A minibinder for an actinomycete UBP-type zinc finger protein

The target is a UBP-type zinc finger domain-containing protein from Actinomycetes, and the sequence used here may be just one domain of it. The binder is a helical minibinder of 85 residues.

Target sequence: MAAAVSPNGSAPRCDHLDGLSPVPPRSDGCHSCQELGAGWVALLVCESCGWVACSDDSPNQHAKAHYEETDHPIARALEQGTRPRWCYVHRRPV

Starting binder sequence: MLEEAKREFENLMKNYDRKYAKPFVDILLKILKKGIETLDFEEMRRNLRRAVKNNPAETPSERRFSRKAQRIFRRYMRRLKRENQ

Folding the sequences together gives this model.
């Protein structure tokens, strides 16, 4: 069989995307930030469970903390439908 | 630069309710810190827009604070840009 090549002809395809099903966001804000009275730059949605948390560009980085607590590796931007997803294991857009 | 900006934002906050002002300043300082490290000015502008959109000012006082804080932030961004051209 021919070797798999990513759609862009670069790094191998991220296999953490395999088996993901569409998961709706569980909230419209970062619950952890709201409890602290903090704000955020942007929101990410965990592709495994729908948890919504502030992005890595935000002061509190709650989406990164969610990965660290759950091992759920893939997040997407809440406000950007099919924008590139982020893989915390590979540390790149996928 | 970051410590200077922090002091300037603290001075601004003295005249405002910190419930809105402090979280907004924390965001602006995070964006500025990353901008100093990466020198990606398009990302800085984009993240400022996101910060304003996602942390809306709801009262006249909050709107006034937001406008002034954004003006301070843009001044530091322009200075950073000049110093690294």
């Amino acid at each position: 069989m021919a070797a798999a090549v990513s759609p862009n002809g670069s790094a191998p395809r991220c296999d953490h995307l395999d088996g993901l099903s569409p998961v709706p966001p569980r909230s419209d804000g970062c619950h952890s930030c709201q409890e602290l009275g903090a704000g955020w730059v942007a929101l990410l949605v965990c592709e495994s469970c729908g948890w919504v948390a502030c992005s890595d560009d935000s002061p509190n980085q709650h989406a990164k903390a969610h990965y660290e607590e759950t091992d759920h590796p893939i997040a997407r931007a809440l406000e950007q439908g099919t924008r590139p997803r982020w893989c915390y294991v590979h540390r790149r857009p996928v | 630069m970051l410590e200077e900006a922090k002091r300037e934002f603290e001075n601004l906050m003295k005249n405002y309710d910190r419930k809105y002002a402090k979280p907004f300043v924390d965001i602006l300082l995070k964006i500025l810190k990353k901008g100093i490290e990466t020198l990606d000015f398009e990302e800085m502008r984009r993240n400022l827009r996101r910060a304003v959109k996602n942390n809306p000012a709801e009262t006249p006082s909050e709107r006034r604070f937001s406008r002034k804080a954004q003006r301070i932030f843009r001044r530091y961004m322009r200075r950073l840009k000049r110093e690294n051209q």

The site is built from target loops. One stretch, G37 through A42, is largely nonpolar and includes W40 and V41. Another carries the acidic pair D56 and D57 along with S58, P59 and Q61, and E79 contributes a further negative charge. The binder meets this surface with helices 2 and 3 and the loop that follows them.

Every structure and every effect on binding described here is computed, not measured. Mutations are always in the binder, and each round starts from the current lead, the best design up to that point.

1. Versus the starting design, D26N+N47H is predicted to bind worse. Binder D26, on helix 2, only grazes target P59, while binder N47, on helix 3, rests against target V41. The variant cannot be placed reliably on the target, so there are no new contacts to interpret, and either mutation could be responsible. The starting design remains the current lead.

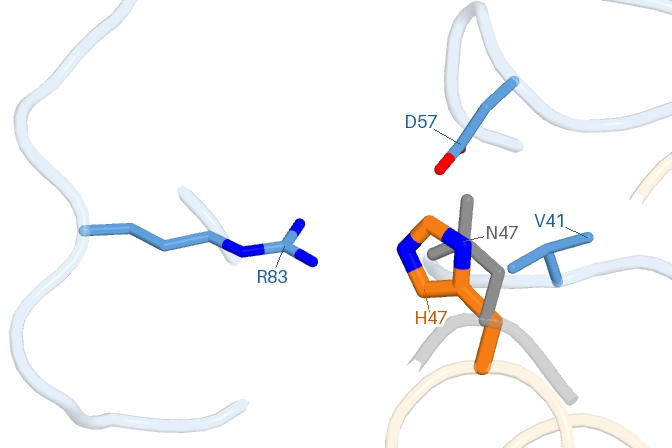
Close-up of N47H near target V41, D57 and R83, with the old side chain in gray, the new one in orange and target residues in blue. The close-ups each come from a single predicted structure, whose polar contacts are dashed; a bond that most other predictions lack is treated as absent in the text.

2. The predicted effect of I27V+E43R on target engagement is a large improvement. On helix 2, the smaller valine keeps the isoleucine's contacts with target G39, W40 and P59. On helix 3, E43 holds a negative charge close to target D57, whereas arginine forms a salt bridge with it. Binder N47 also gains a hydrogen bond to that aspartate. Turning repulsion into attraction is a likely explanation, although neither mutation is tested alone. Both are carried forward.

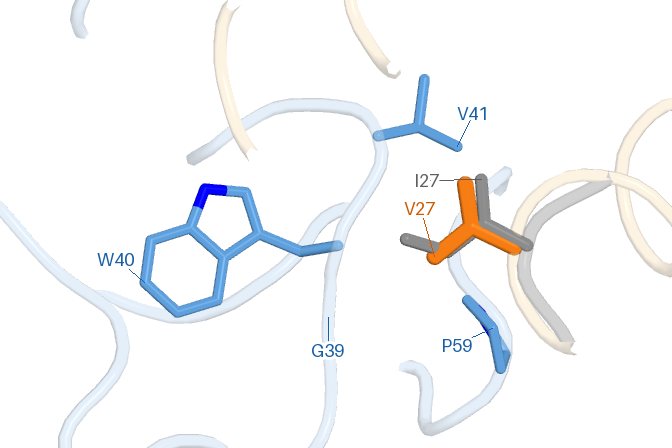
I27V with target G39, W40, V41 and P59.

3. For P23L+N47M, the computed verdict is a loss. On helix 2, proline touches target G37 and A38, and leucine shifts that contact to A38 and G39. Methionine at binder position 47 lies against target V41 and D57 but lacks the asparagine's hydrogen bond to the carboxylate. That missing bond may be the cost, though the proline change could contribute. Neither mutation is kept.

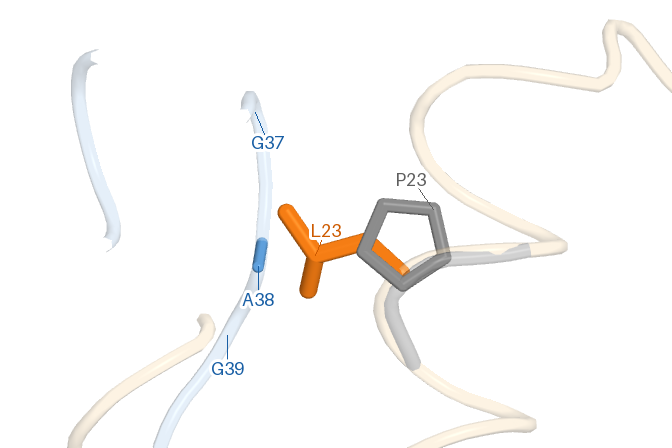
P23L with target G37, A38 and G39.

4. When I31H is introduced, the complex is predicted to be much weaker. Binder I31, on helix 2, makes a hydrophobic contact with target V41, and the histidine variant has no dependable binding geometry. A polar ring is probably a poor substitute for a branched aliphatic side chain next to valine. I31 stays.

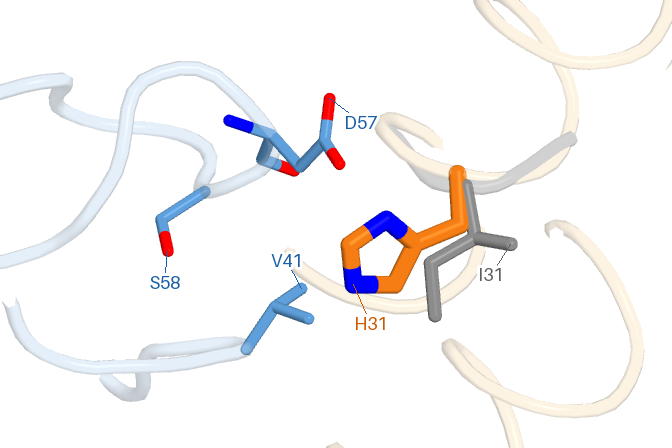
I31H laid onto the earlier design's pose, with target V41, D57 and S58.

5. If we introduce P23Q+N55L, we can expect much looser binding. Binder P23 sits against target G37 and A38, and N55, in the loop after helix 3, hydrogen bonds to the backbone of target W40. No convincing arrangement emerges for the variant. Leucine's side chain cannot make that bond, which may matter, but its effect is entangled with the removal of proline. The pair is dropped.

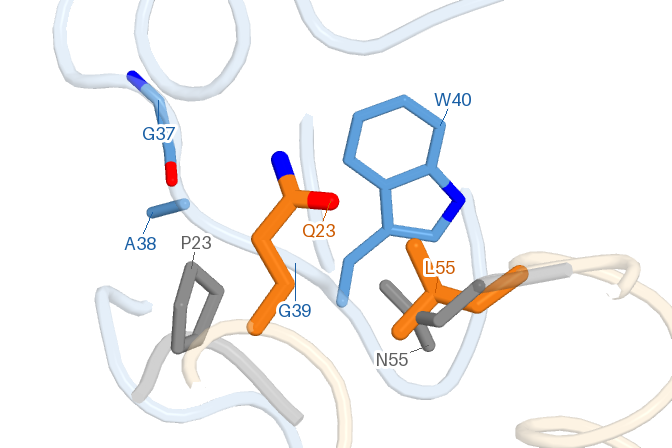
P23Q+N55L with target G37, A38, G39 and W40.

6. Versus the current lead, V27M is predicted to bind far worse. Valine nestles against target G39, W40 and P59, and methionine keeps those neighbors while also reaching V41. The contacts alone therefore do not explain the loss. Since both isoleucine and valine are accommodated here, this spot may prefer a compact, beta-branched side chain to a long, flexible one. Valine is retained.

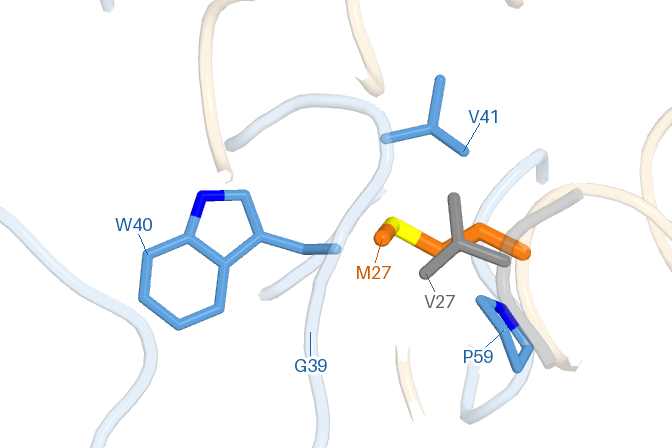
V27M with target G39, W40, V41 and P59.

7. The modelled effect of I31E+K34L is sharply reduced engagement. In the current lead, these helix 2 residues supply a nonpolar contact with target V41 and a salt bridge to target D57, respectively. The variant's placement is uncertain. Chemically, it would put an acid against a hydrophobic patch and withdraw a positive charge from an acidic loop, and either could hurt. Both mutations are discarded.

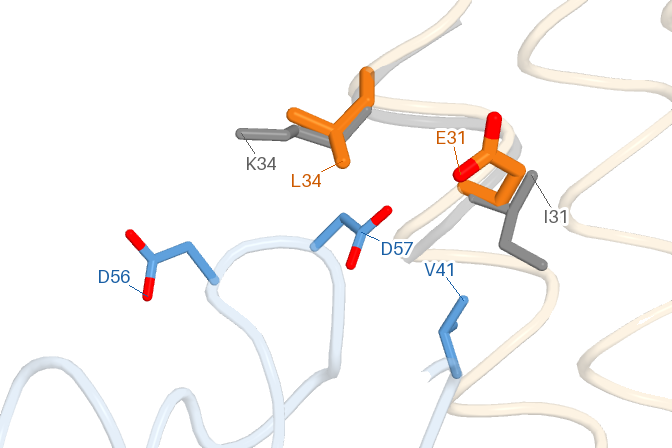
I31E+K34L with target V41, D56 and D57.

8. For R63M, the computed verdict is a gain. Position 63 lies on binder helix 4, where neither arginine nor methionine makes a persistent contact with the target. The interface contacts offer no explanation, so any benefit is presumably indirect. R63M joins the current lead.

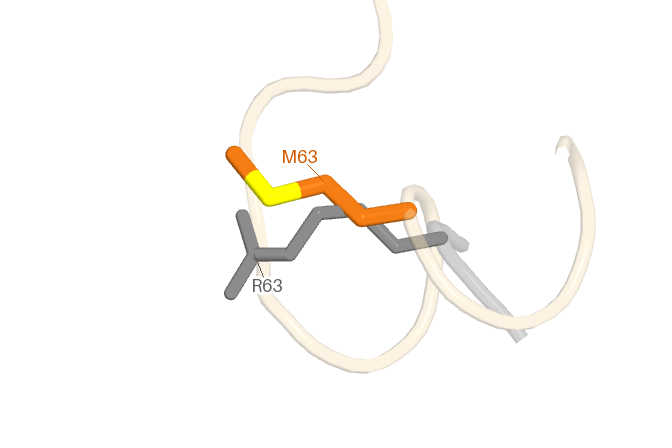
R63M, with no target residue close enough to be drawn.

9. When R50K is introduced, the modelled complex is much weaker. At this stage binder R50, on helix 3, both leans on target V41 and forms a salt bridge with target E79. Lysine keeps the V41 contact but loses the bridge. As the charge is unchanged, arginine's longer reach and broad guanidinium group seem to be what counts. R50 stays.

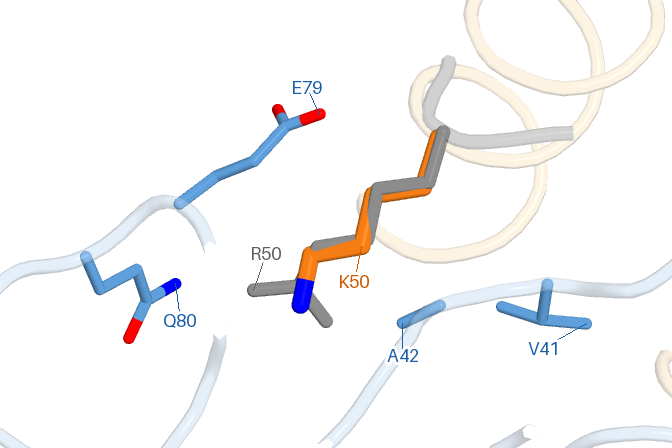
R50K with target V41, A42, E79 and Q80.

10. If we introduce K30G, the prediction is looser binding. Binder K30, on helix 2, lies along target D57, S58 and P59. Glycine holds no lasting contact there, although binder P23 picks up one with target G37. Removing the whole side chain probably costs useful packing, and glycine may also destabilize the helix. The mutation is not kept.

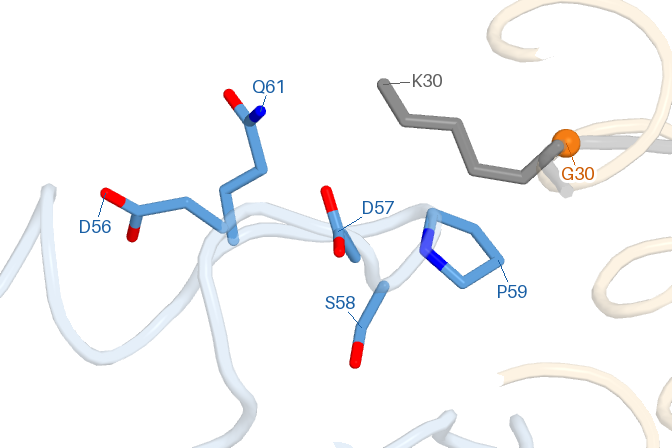
K30G with target D56, D57, S58, P59 and Q61.

11. Versus the current lead, K34M is expected to bind far worse. Methionine is about the size of lysine but cannot form its salt bridge with target D57, and the variant finds no well-defined position on the target. This suggests that a charged or polar side chain suits the spot beside the acidic loop, in keeping with the leucine variant of round 7. Lysine remains.

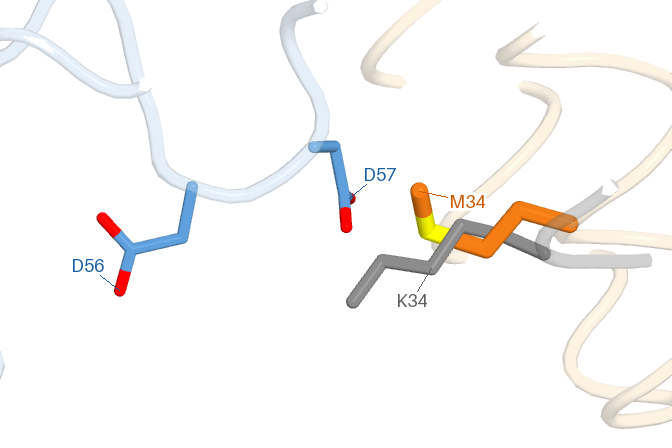
K34M laid onto the earlier design's pose, with target D56 and D57.

12. The predicted effect of I31M+N54V on engagement is a large reduction. Binder I31 touches target V41, while N54, on helix 3, rests on target W40 and hydrogen bonds to the V41 backbone. The variant's geometry is too uncertain to read. Valine's side chain cannot supply that bond, and methionine changes the shape at position 31, but their shares of the loss are unknown. Neither goes forward.

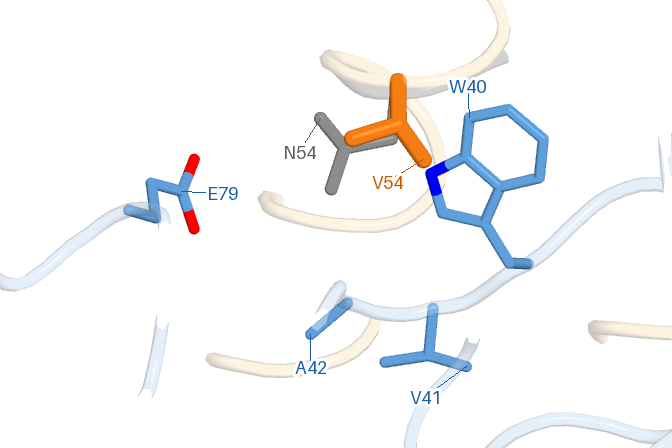
N54V laid onto the earlier design's pose, with target W40, V41, A42 and E79.

13. For A51F, the computed verdict is a heavy loss. This helix 3 alanine only brushes target W40 and V41, and with phenylalanine no trustworthy complex emerges. A light contact need not mean there is room to fill: the ring probably crowds the target loop or neighboring binder side chains. Alanine is retained.

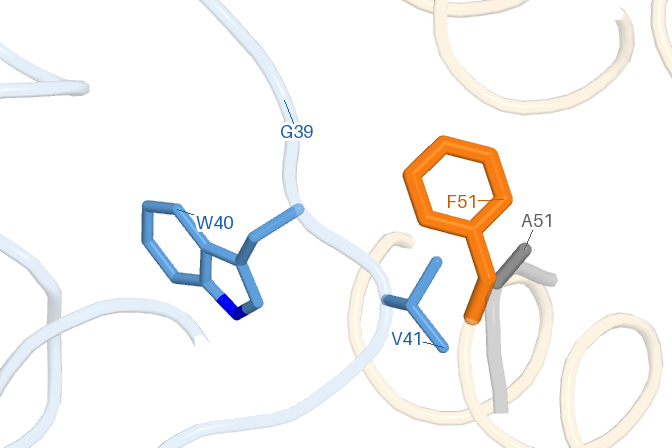
A51F laid onto the earlier design's pose, with target G39, W40 and V41.

14. When R50I+N55S is introduced, the complex is predicted to be far weaker. Binder R50 engages target V41 and E79, and binder N55 bonds to the backbone of target W40. The variant cannot be positioned with confidence. Isoleucine has no charge to offer, and serine may be too short to reach the backbone. Round 9 makes the loss of arginine a plausible cause without clearing N55S. The current lead is unchanged.

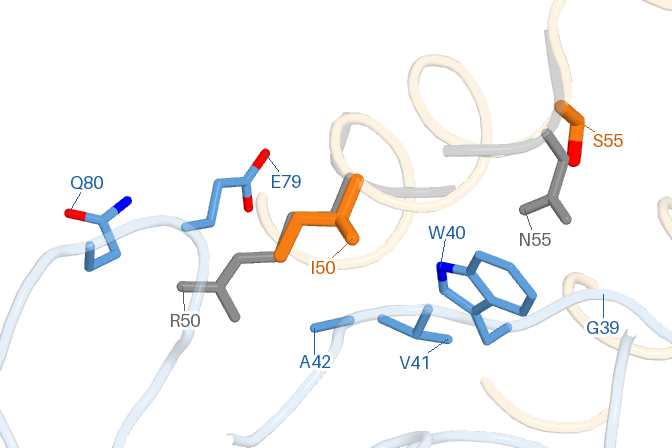
R50I+N55S laid onto the earlier design's pose, with target G39, W40, V41, A42, E79 and Q80.

15. If we introduce K30A+S61E, we can expect tighter binding. Alanine gives up the lysine's contacts with target D57 and S58 but still touches P59. Binder position 61, on helix 4, has no sustained target contact before or after, and binder K34 loses its salt bridge to target D57, so the contacts do not account for the gain. Unlike glycine, alanine offers a methyl group and favors a helix, which may help, but S61E could also contribute. Both are carried forward.

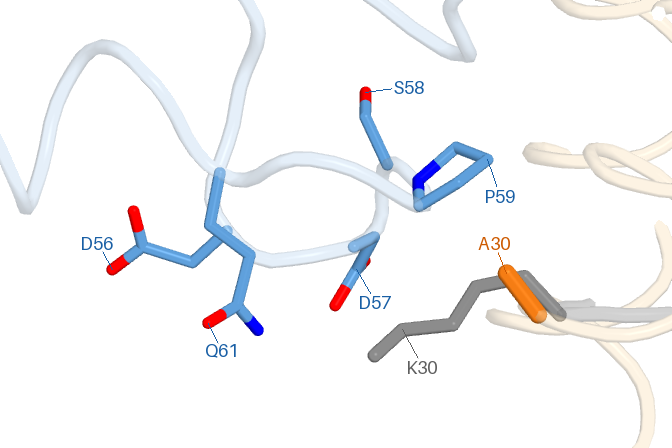
K30A with target D56, D57, S58, P59 and Q61.

16. Versus the current lead, K34R is predicted to bind about equally well. Binder K34 now only skims target D56, D57 and Q61. Arginine restores the salt bridge to D57 and adds a hydrogen bond to the D56 backbone. Perhaps the cost of ordering and desolvating the side chain offsets these interactions, or binder R43 already satisfies the aspartate. Lysine stays.

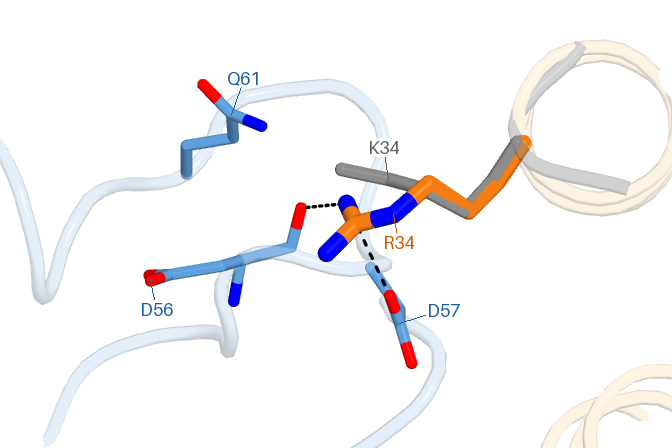
K34R with target D56, D57 and Q61.

17. With K34R+R49E, modelled engagement is comparable to that of the current lead. Arginine again replaces the lysine's glancing contacts with a hydrogen bond to the target D56 backbone and a salt bridge to D57. Binder position 49, on helix 3, has no stable target contact with either side chain, and comparison with round 16 suggests that reversing its charge matters little. Neither mutation is adopted.

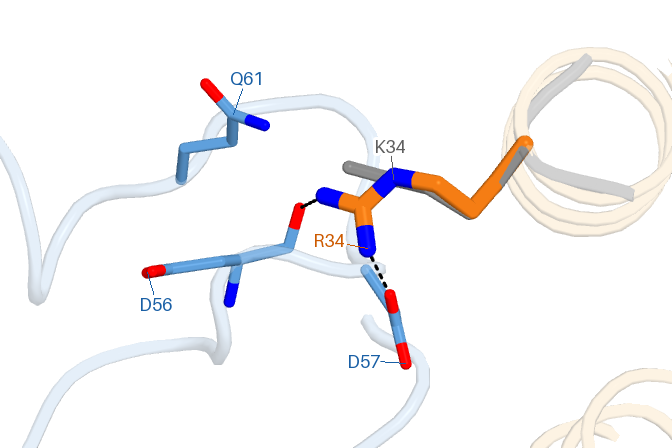
K34R with target D56, D57 and Q61.

18. For K6R, the computed verdict is neutral. This residue is on binder helix 1, and neither side chain engages the target consistently. A swap that preserves charge outside the interface would be expected to change little. The current lead keeps K6.

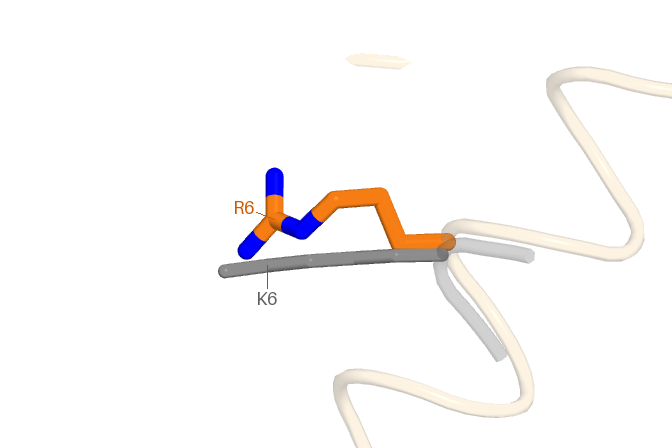
K6R, with no target residue near enough to be drawn.

19. When N47K+K53G is introduced, the predicted complex is much weaker. Binder N47 fits against target V41 and D57 and hydrogen bonds to the latter, while K53, further along helix 3, now scarcely reaches target E79. The variant has no reliable binding mode. Despite its complementary charge, lysine may be too long for the asparagine's place, and glycine may weaken the helix. The two effects cannot be separated, and both mutations are dropped.

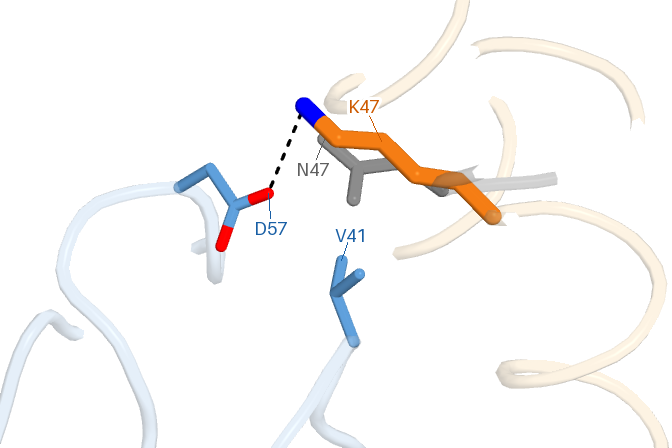
N47K with target V41 and D57.

The best design overall is the one from round 15, carrying I27V+K30A+E43R+S61E+R63M. It is predicted to bind far better than the starting design, and its interface is modelled with confidence.

Final binder sequence: MLEEAKREFENLMKNYDRKYAKPFVDVLLAILKKGIETLDFERMRRNLRRAVKNNPAETPEEMRFSRKAQRIFRRYMRRLKRENQ

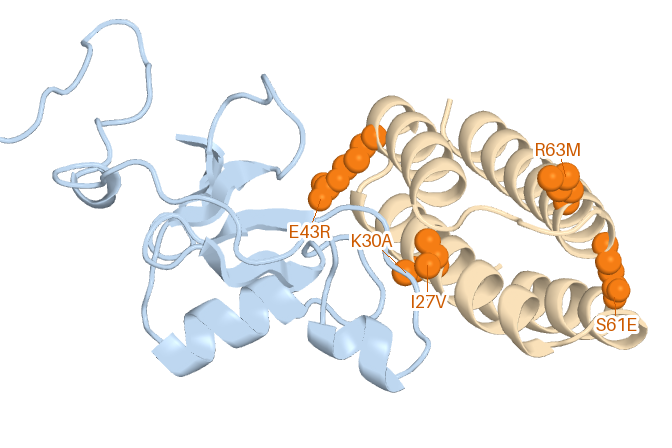
The whole final complex, with the target in pale blue, the binder in pale orange and the side chains that differ from the start as orange spheres.

Against this target, the predictions favor compact nonpolar side chains along binder helix 2. Proline at 23 meets target A38, valine at 27 sits among target G39, W40, V41 and P59, alanine at 30 touches P59, and isoleucine at 31 covers V41. Helix 3 and its following loop supply the polar interactions. Arginine at 43 and asparagine at 47 pair with target D57, and asparagines at 54 and 55 hydrogen bond to the target backbone at V41 and W40. The support for positions 23, 43, 47, 54 and 55, and for alanine at 30, rests on contacts and paired mutations, so it is less direct.

The predictions also favor arginine over lysine at binder position 50, against target V41, although its bridge to target E79 is not a steady feature of the final model. At binder position 34, lysine and arginine serve about equally. The choices to avoid are methionine at 27, glycine at 30, polar residues at 31, nonpolar residues at 34, a bulky ring at 51 and, probably, an acid facing target D57. Extra contacts do not reliably improve predicted binding, which seems to depend more on side chains that match the size and chemistry of the target's loops.